The surface that the binder covered on its target, SH3 domain-binding glutamic acid-rich-like protein 3, was mostly helical: a small hydrophobic patch of cysteine, leucine and phenylalanine, bordered by polar and charged side chains. The binder was a 78-residue helical miniprotein. Every structure and outcome described here was computed, with no measured affinity behind it.

Target sequence: MVITIYYASITATPELESQQKTIFNTLDCLNIQYQLVDLSTGQGLLEEMRAKIRDPKAVAPQMFNGDQYCGGYEVFFQAVEAKKVKEFLKLETCQN

Starting binder sequence: QSEREILEEIAEAAKNRDAKAAEKGFRKLRKWIKDNEDILPKEYIRRTRKILRIFEDYGREGDFPMLYLAAEIFLSEQ

Predicted complex (target, then binder):
Amino acid sequence: MVITIYYASITATPELESQQKTIFNTLDCLNIQYQLVDLSTGQGLLEEMRAKIRDPKAVAPQMFNGDQYCGGYEVFFQAVEAKKVKEFLKLETCQN
Amino acid sequence: QSEREILEEIAEAAKNRDAKAAEKGFRKLRKWIKDNEDILPKEYIRRTRKILRIFEDYGREGDFPMLYLAAEIFLSEQ
């Protein structure tokens, strides 16, 4: 199972740049491994992402665990505030 | 002084928006890394250096809410 972040290396706004940095920094702090798909580097990547989400208006950043859609920035940051990022990424199912 | 205690100092400095205390905490963590780099796993030390750079970036930007959040997240991982 691989965490994948669809992101844009060429960003139109400072807000998008900040959102993506927050995602990367948070996952790094949690020692969560991830791979990146840069929507700026190839044709069809945006359409591929949107098809997987089933949302033709979806924009970067978007997070997946394998083929499972986890959510975008807003839901991610709600998970950060709740200290449930691993649940958001579907990484933890154990109960203690 | 333990790594956890240093991280708690950084989080407290960020909570108080105290740039000088935050910078002091960063220096303490850098020294802690140097003092322990030969006795702990290299991967752990490499990760901790990366985290320190993240803290320093938020501190430099004056983003104390994000510095606090980052420190608390890393503490929860300890």

The binder met the target with its third and fourth helices. From helix 3, R47 reached target C29 and N31, K50 formed a salt bridge with target D28, I51 lay against target C29, I54 and Y58 met target N25, and E61 paired with target K21. From helix 4, M66 touched target T22, L69 rested on target F77, I73 covered target C29 and L30, and E77 reached target L30 and K86. Each candidate was made from the best design so far, and all swaps were in the binder.

The first candidate combined R47H and E77Q, and the predicted effect on binding was negative. In helix 3, R47 had hydrogen-bonded to the backbone of target C29 and leaned on N31 in a target loop. In helix 4, E77 had touched target L30 and formed a salt bridge with target K86, which uncharged glutamine cannot do. The variant could not be placed reliably on the target, and neither swap could be blamed alone.

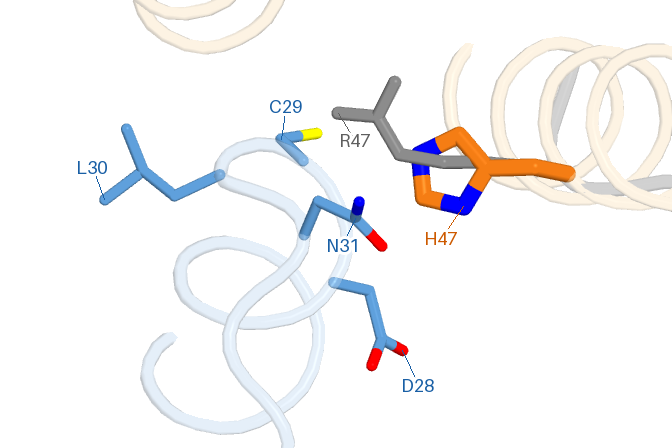
R47H, overlaid on the earlier pose, with the old side chain in gray, the new one in orange and target D28, C29, L30 and N31 in blue. Only one of the repeated predictions is pictured each time, with dashes for its possible hydrogen bonds; the text goes by what most predictions agree on, which may be fewer bonds.

Applied to the starting binder, S76W was predicted to be neutral for binding. The serine, in helix 4, had no lasting contact with the target, whereas tryptophan reached target L30 and K83. Touching more of the surface brought no evident benefit here, and the swap was not kept.

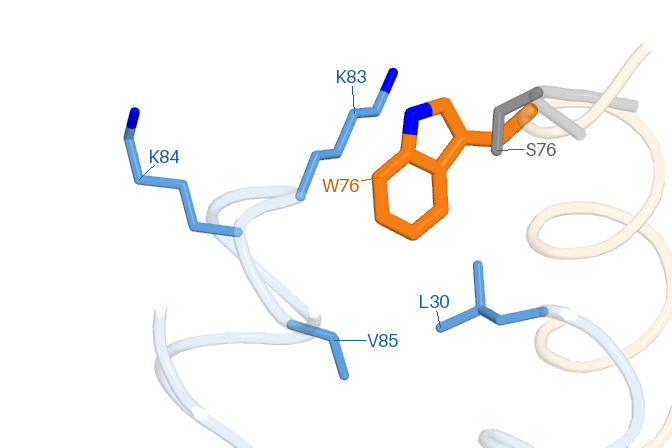
S76W beside target L30, K83, K84 and V85.

Relative to the best design so far, the candidate with M66F and F74P was expected to bind worse. Both positions lay in helix 4, where M66 had rested on target T22 and F74 had grazed target C29. No dependable arrangement of the complex emerged. Proline lacks the backbone hydrogen bond donor that a helix uses, so a disturbed helix was a plausible cause, although the stiffer, bulkier residue at 66 may also have mattered.

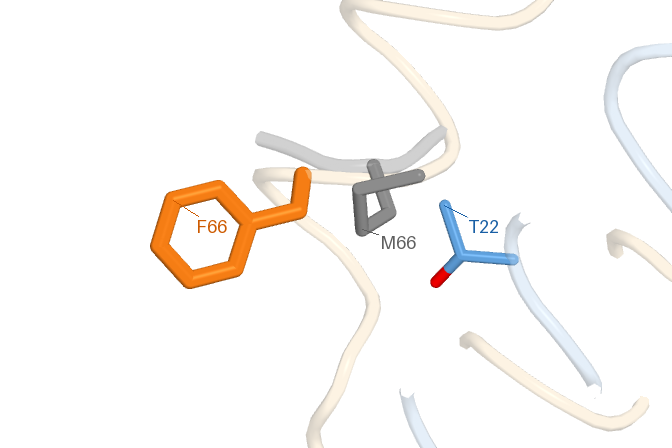
M66F, overlaid on the earlier pose, beside target T22.

The computed effect of Y58F on binding was negative. This helix 3 tyrosine had both lain against target N25 and hydrogen-bonded to it, and with phenylalanine the binder's position became uncertain. Because the swap preserved the ring and removed only the hydroxyl, it suggested that the hydrogen bond to the asparagine helped to seat the binder.

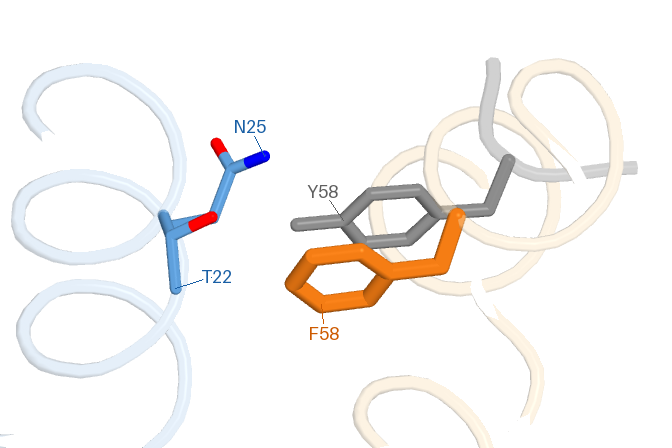
Y58F beside target T22 and N25.

The swap I51V was predicted to benefit binding. Valine sat against target C29 from helix 3, just as isoleucine had, so the contacts did not explain the gain. Being one carbon smaller but still hydrophobic, it may have let the helix settle more comfortably over the cysteine. This candidate became the best design so far, and V51 was carried forward.

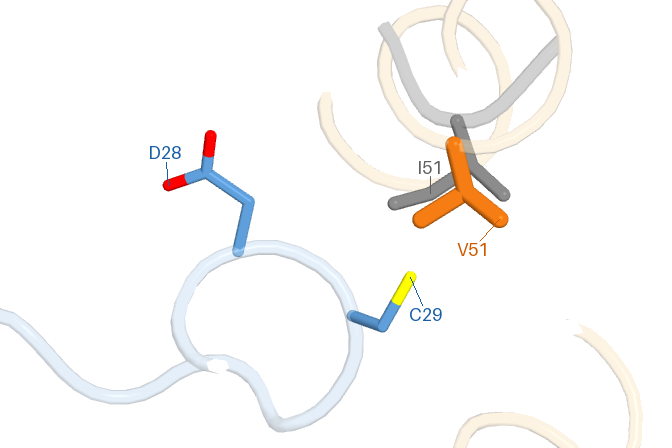
I51V beside target D28 and C29.

Compared with that design, I54G was expected to bind about equally well. The helix 3 isoleucine had by now covered target N25 and C29, while glycine only brushed N25. Binder K50, E61 and E72 lost their salt bridges to target D28, K21 and K83, respectively, but binder V51 gained contact with target D28, and binder F74 with target C29. The new packing may have offset the losses. Isoleucine was retained.

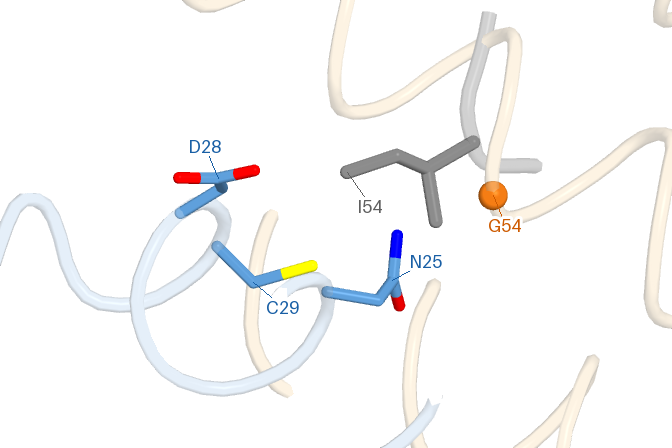
I54G beside target N25, D28 and C29.

For E72Y, the modelled effect on binding was strongly negative. In the best design so far, this helix 4 glutamate formed a salt bridge with K83 in a target loop. Tyrosine replaced the negative charge with a large neutral ring, and the binder had no clear placement. The charge pair probably mattered, though trouble accommodating the ring could also have contributed.

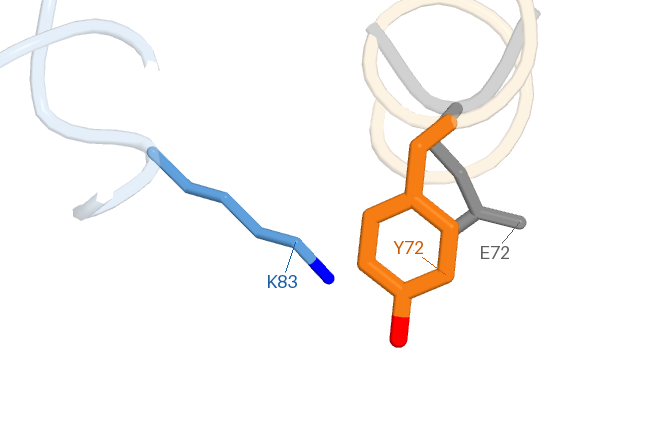
E72Y beside target K83.

Applied together, R47N and P65R were predicted to be highly beneficial for binding. In helix 3, N47 stayed against target N31 but gave up arginine's hydrogen bond to the backbone of target C29. In helix 4, where P65 had made no persistent contact, R65 formed a salt bridge with target E81. Binder L69 also gained packing against target V80, and binder E72 against target K83. The new charge pair and a better-seated helix 4 offered a likely explanation, but neither swap was tested alone. Both were carried forward in the new best design so far.

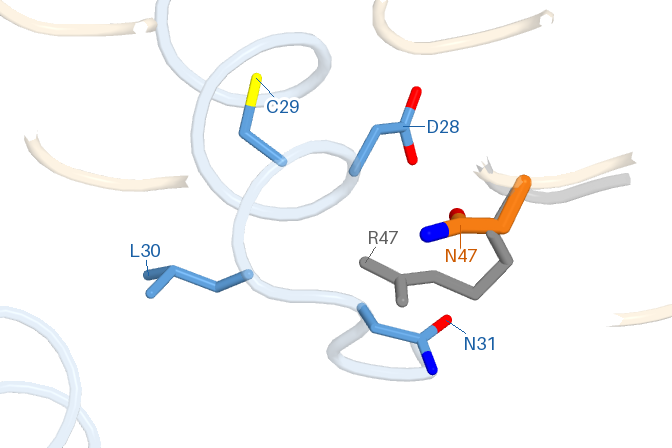
R47N beside target D28, C29, L30 and N31.

Against this updated design, the candidate carrying L40D and I54K was expected to bind far worse. L40 lay in a binder loop with no regular target contact, while I54 had covered target N25 and C29. The resulting complex was too uncertain to read. Lysine may have been a poor match for a site that held a hydrophobic side chain, or aspartate may have unsettled the binder's own fold.

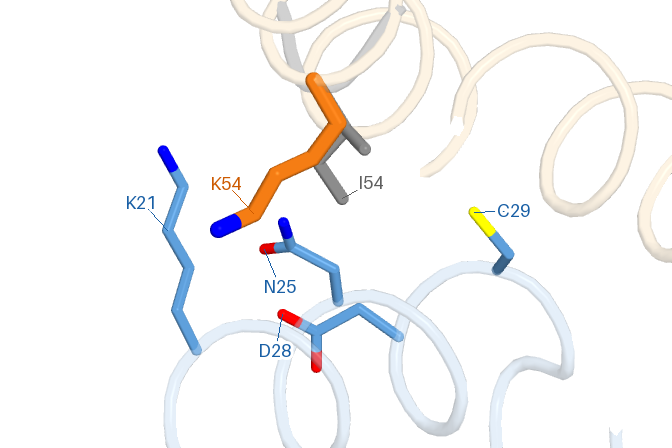
I54K, overlaid on the earlier pose, beside target K21, N25, D28 and C29.

The predicted effect of A70G on binding was strongly negative. Alanine and glycine alike only grazed target C29, so the contacts gave no explanation. Glycine makes a backbone more flexible and is generally unfavorable within a helix, so the swap may have loosened helix 4, which presented much of the binding surface.

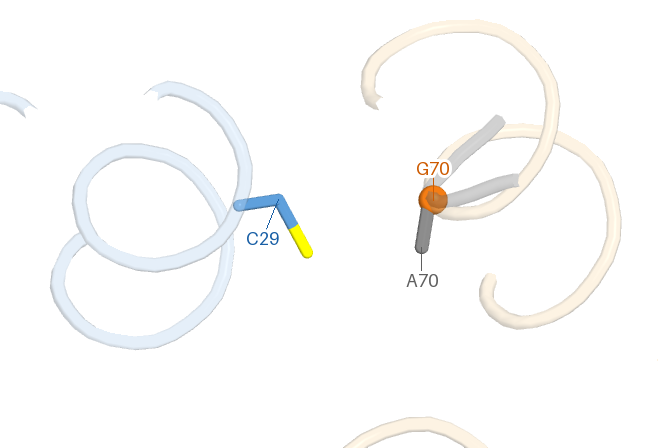
A70G beside target C29.

In combination, Y58L and L69N were predicted to be very detrimental to binding. Leucine in helix 3 could not reproduce the tyrosine's hydrogen bond to target N25, and asparagine put a polar amide in helix 4 where L69 had lain against the hydrophobic target residues F77 and V80. No trustworthy pose was found, and either change could have been responsible.

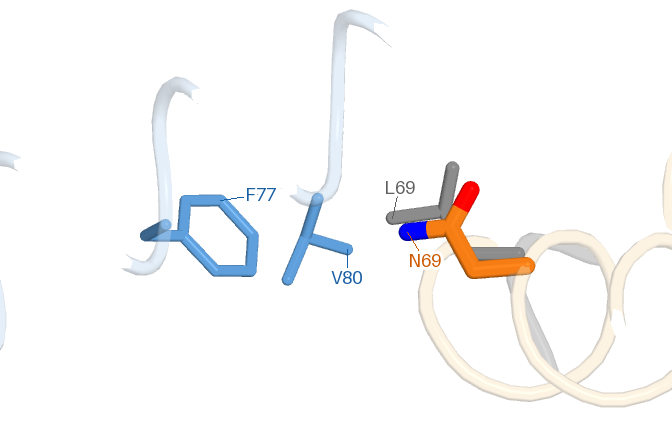
L69N, overlaid on the earlier pose, beside target F77 and V80.

Relative to the best design so far, N47H with I54Y was expected to bind much more weakly. These helix 3 positions had touched target N31 and the target pair N25 and C29, respectively, and the variant had no well-defined position. A tyrosine ring may have been too large for the space at 54, although the histidine's share remained unknown.

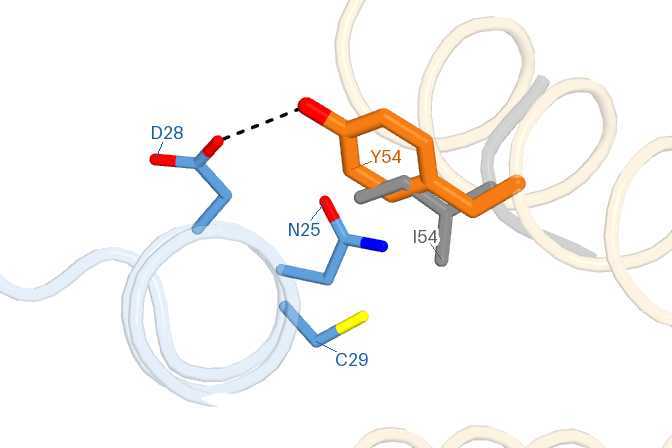
I54Y beside target N25, D28 and C29.

The computed effect of A22V and W32F together was neutral. Both sat in binder helix 2, and neither position engaged the target consistently before or after. These fairly conservative changes away from the interface were apparently tolerated, but they were not carried forward.

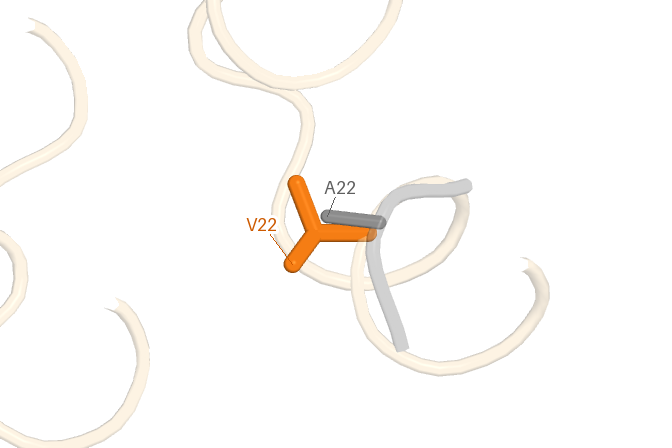
A22V, with no target residue near enough to be drawn.

On its own, F74Y was predicted to be neutral for binding. Phenylalanine in helix 4 had only skimmed target C29, and tyrosine made fuller contact with it. The position seemed to have room for an added hydroxyl without profiting from it, and phenylalanine stayed.

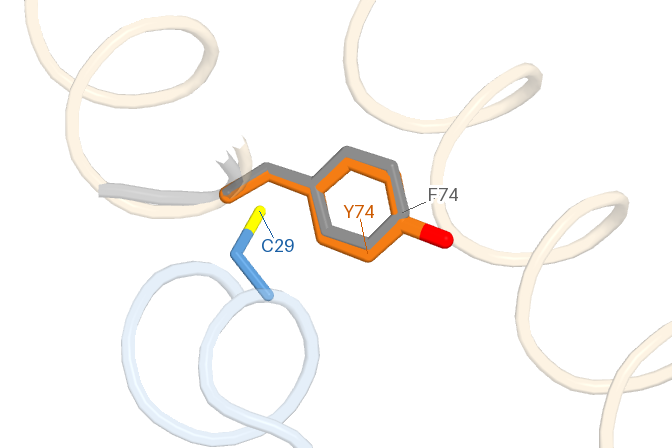
F74Y beside target C29.

The candidate pairing I54L with F74Y was expected to bind far worse than the best design so far. I54 had lain across target N25 and C29, with F74 at the edge of C29, but the variant could not be positioned with confidence. Since F74Y alone had been neutral, suspicion fell on I54L or on the combination. Leucine has the same atoms as isoleucine but branches farther from the backbone, which suggested that shape mattered at this site.

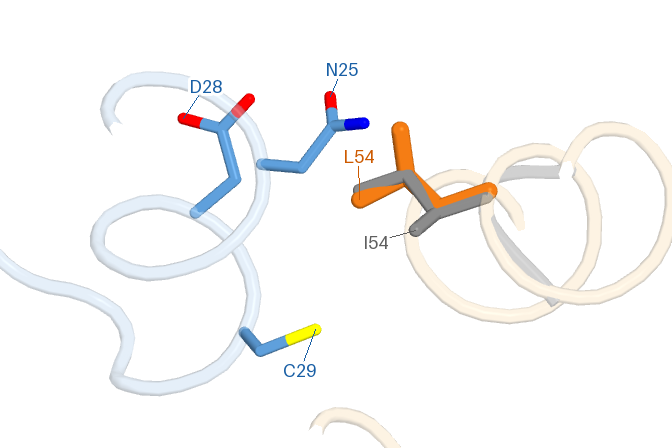
I54L beside target N25, D28 and C29.

For Y58F with R65G, the modelled effect on binding was strongly negative. The swaps removed the hydroxyl that had bonded to target N25 from helix 3 and the charge that had paired with target E81 from helix 4, leaving no convincing pose. Y58F had already been unfavorable in the starting design, and glycine probably added to the cost, though it was not tested separately.

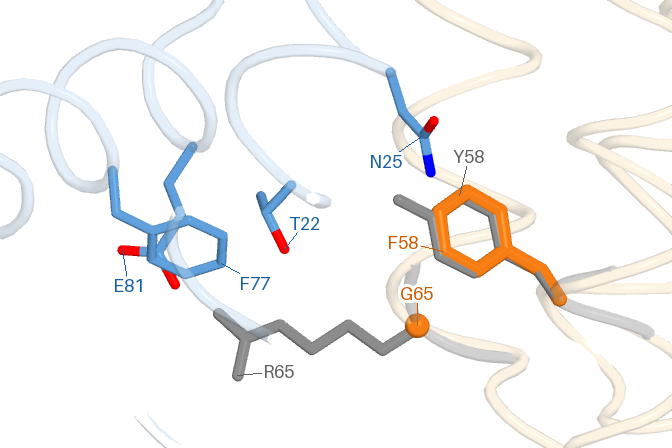
Y58F and R65G, overlaid on the earlier pose, beside target T22, N25, F77 and E81.

Applied together, I54L and M66L were predicted to be very harmful to binding. I54 had covered target N25 and C29, and M66 in helix 4 had by this stage come to rest on target F77. The new contacts could not be assigned reliably. A second poor result with L54 strengthened the suspicion that leucine fitted badly there, without clearing M66L.

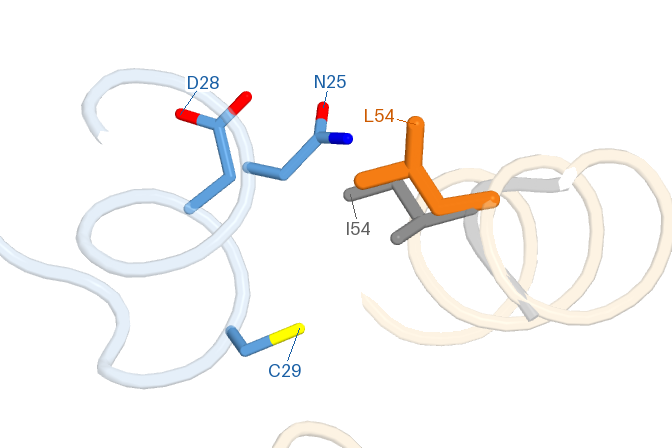
I54L, overlaid on the earlier pose, beside target N25, D28 and C29.

Relative to the best design so far, I73A was expected to bind better. Isoleucine in helix 4 had touched target C29 and L30, whereas alanine touched only L30. Binder E72 also lost its packing against target K83, though their salt bridge remained. Lost contacts did not in themselves explain the gain, but the smaller side chain may have relieved crowding near target C29. The swap was kept.

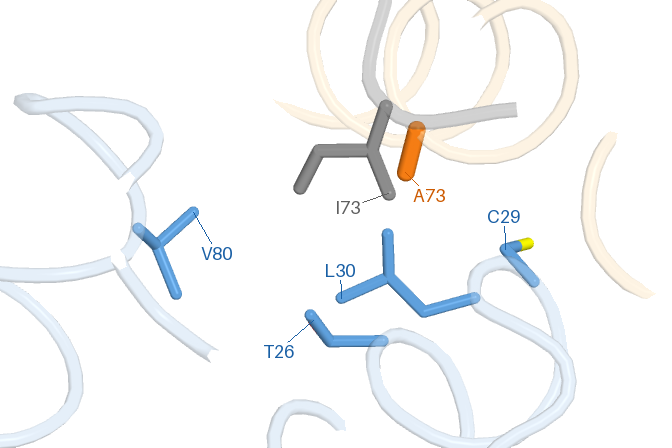
I73A beside target T26, C29, L30 and V80.

That candidate was the best design overall. It differed from the start by R47N, I51V, P65R and I73A, had a confidently modelled interface, and was predicted to bind far better than the starting binder.

Final binder sequence: QSEREILEEIAEAAKNRDAKAAEKGFRKLRKWIKDNEDILPKEYIRNTRKVLRIFEDYGREGDFRMLYLAAEAFLSEQ

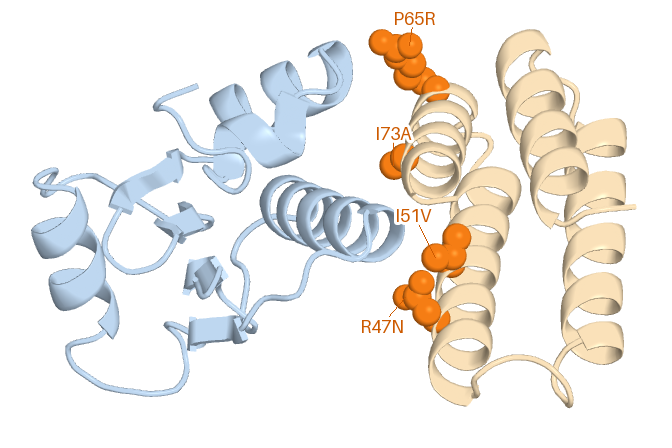
The whole final complex, with the target in pale blue, the binder in pale orange and the side chains that differ from the start as orange spheres.

Taken together, the predictions favored compact hydrophobic side chains over target C29 and L30, with valine at binder position 51 and alanine at 73 each preferred to isoleucine. Binder position 54 suited isoleucine and tolerated glycine in an earlier design, while every candidate with leucine, lysine or tyrosine there fared much worse, always alongside another swap. Binder M66 and L69 gave hydrophobic cover to target F77, with L69 also reaching target V80, and position 74 accepted phenylalanine or tyrosine.

Around that center, the predictions favored matched polar partners: a tyrosine at binder position 58 to hydrogen-bond with target N25, a glutamate at 72 for target K83, and an arginine at 65 for target E81, introduced together with asparagine at 47. Binder E61 and E77 paired with target K21 and K86, and binder K50 lay against target D28, though their separate worth was not established. Extra bulk at binder position 76 brought no predicted gain. The changes to avoid were removing the hydroxyl at 58, trading the charge at 72 for a ring, crowding the surface around target C29, and putting glycine or proline into the body of helix 4.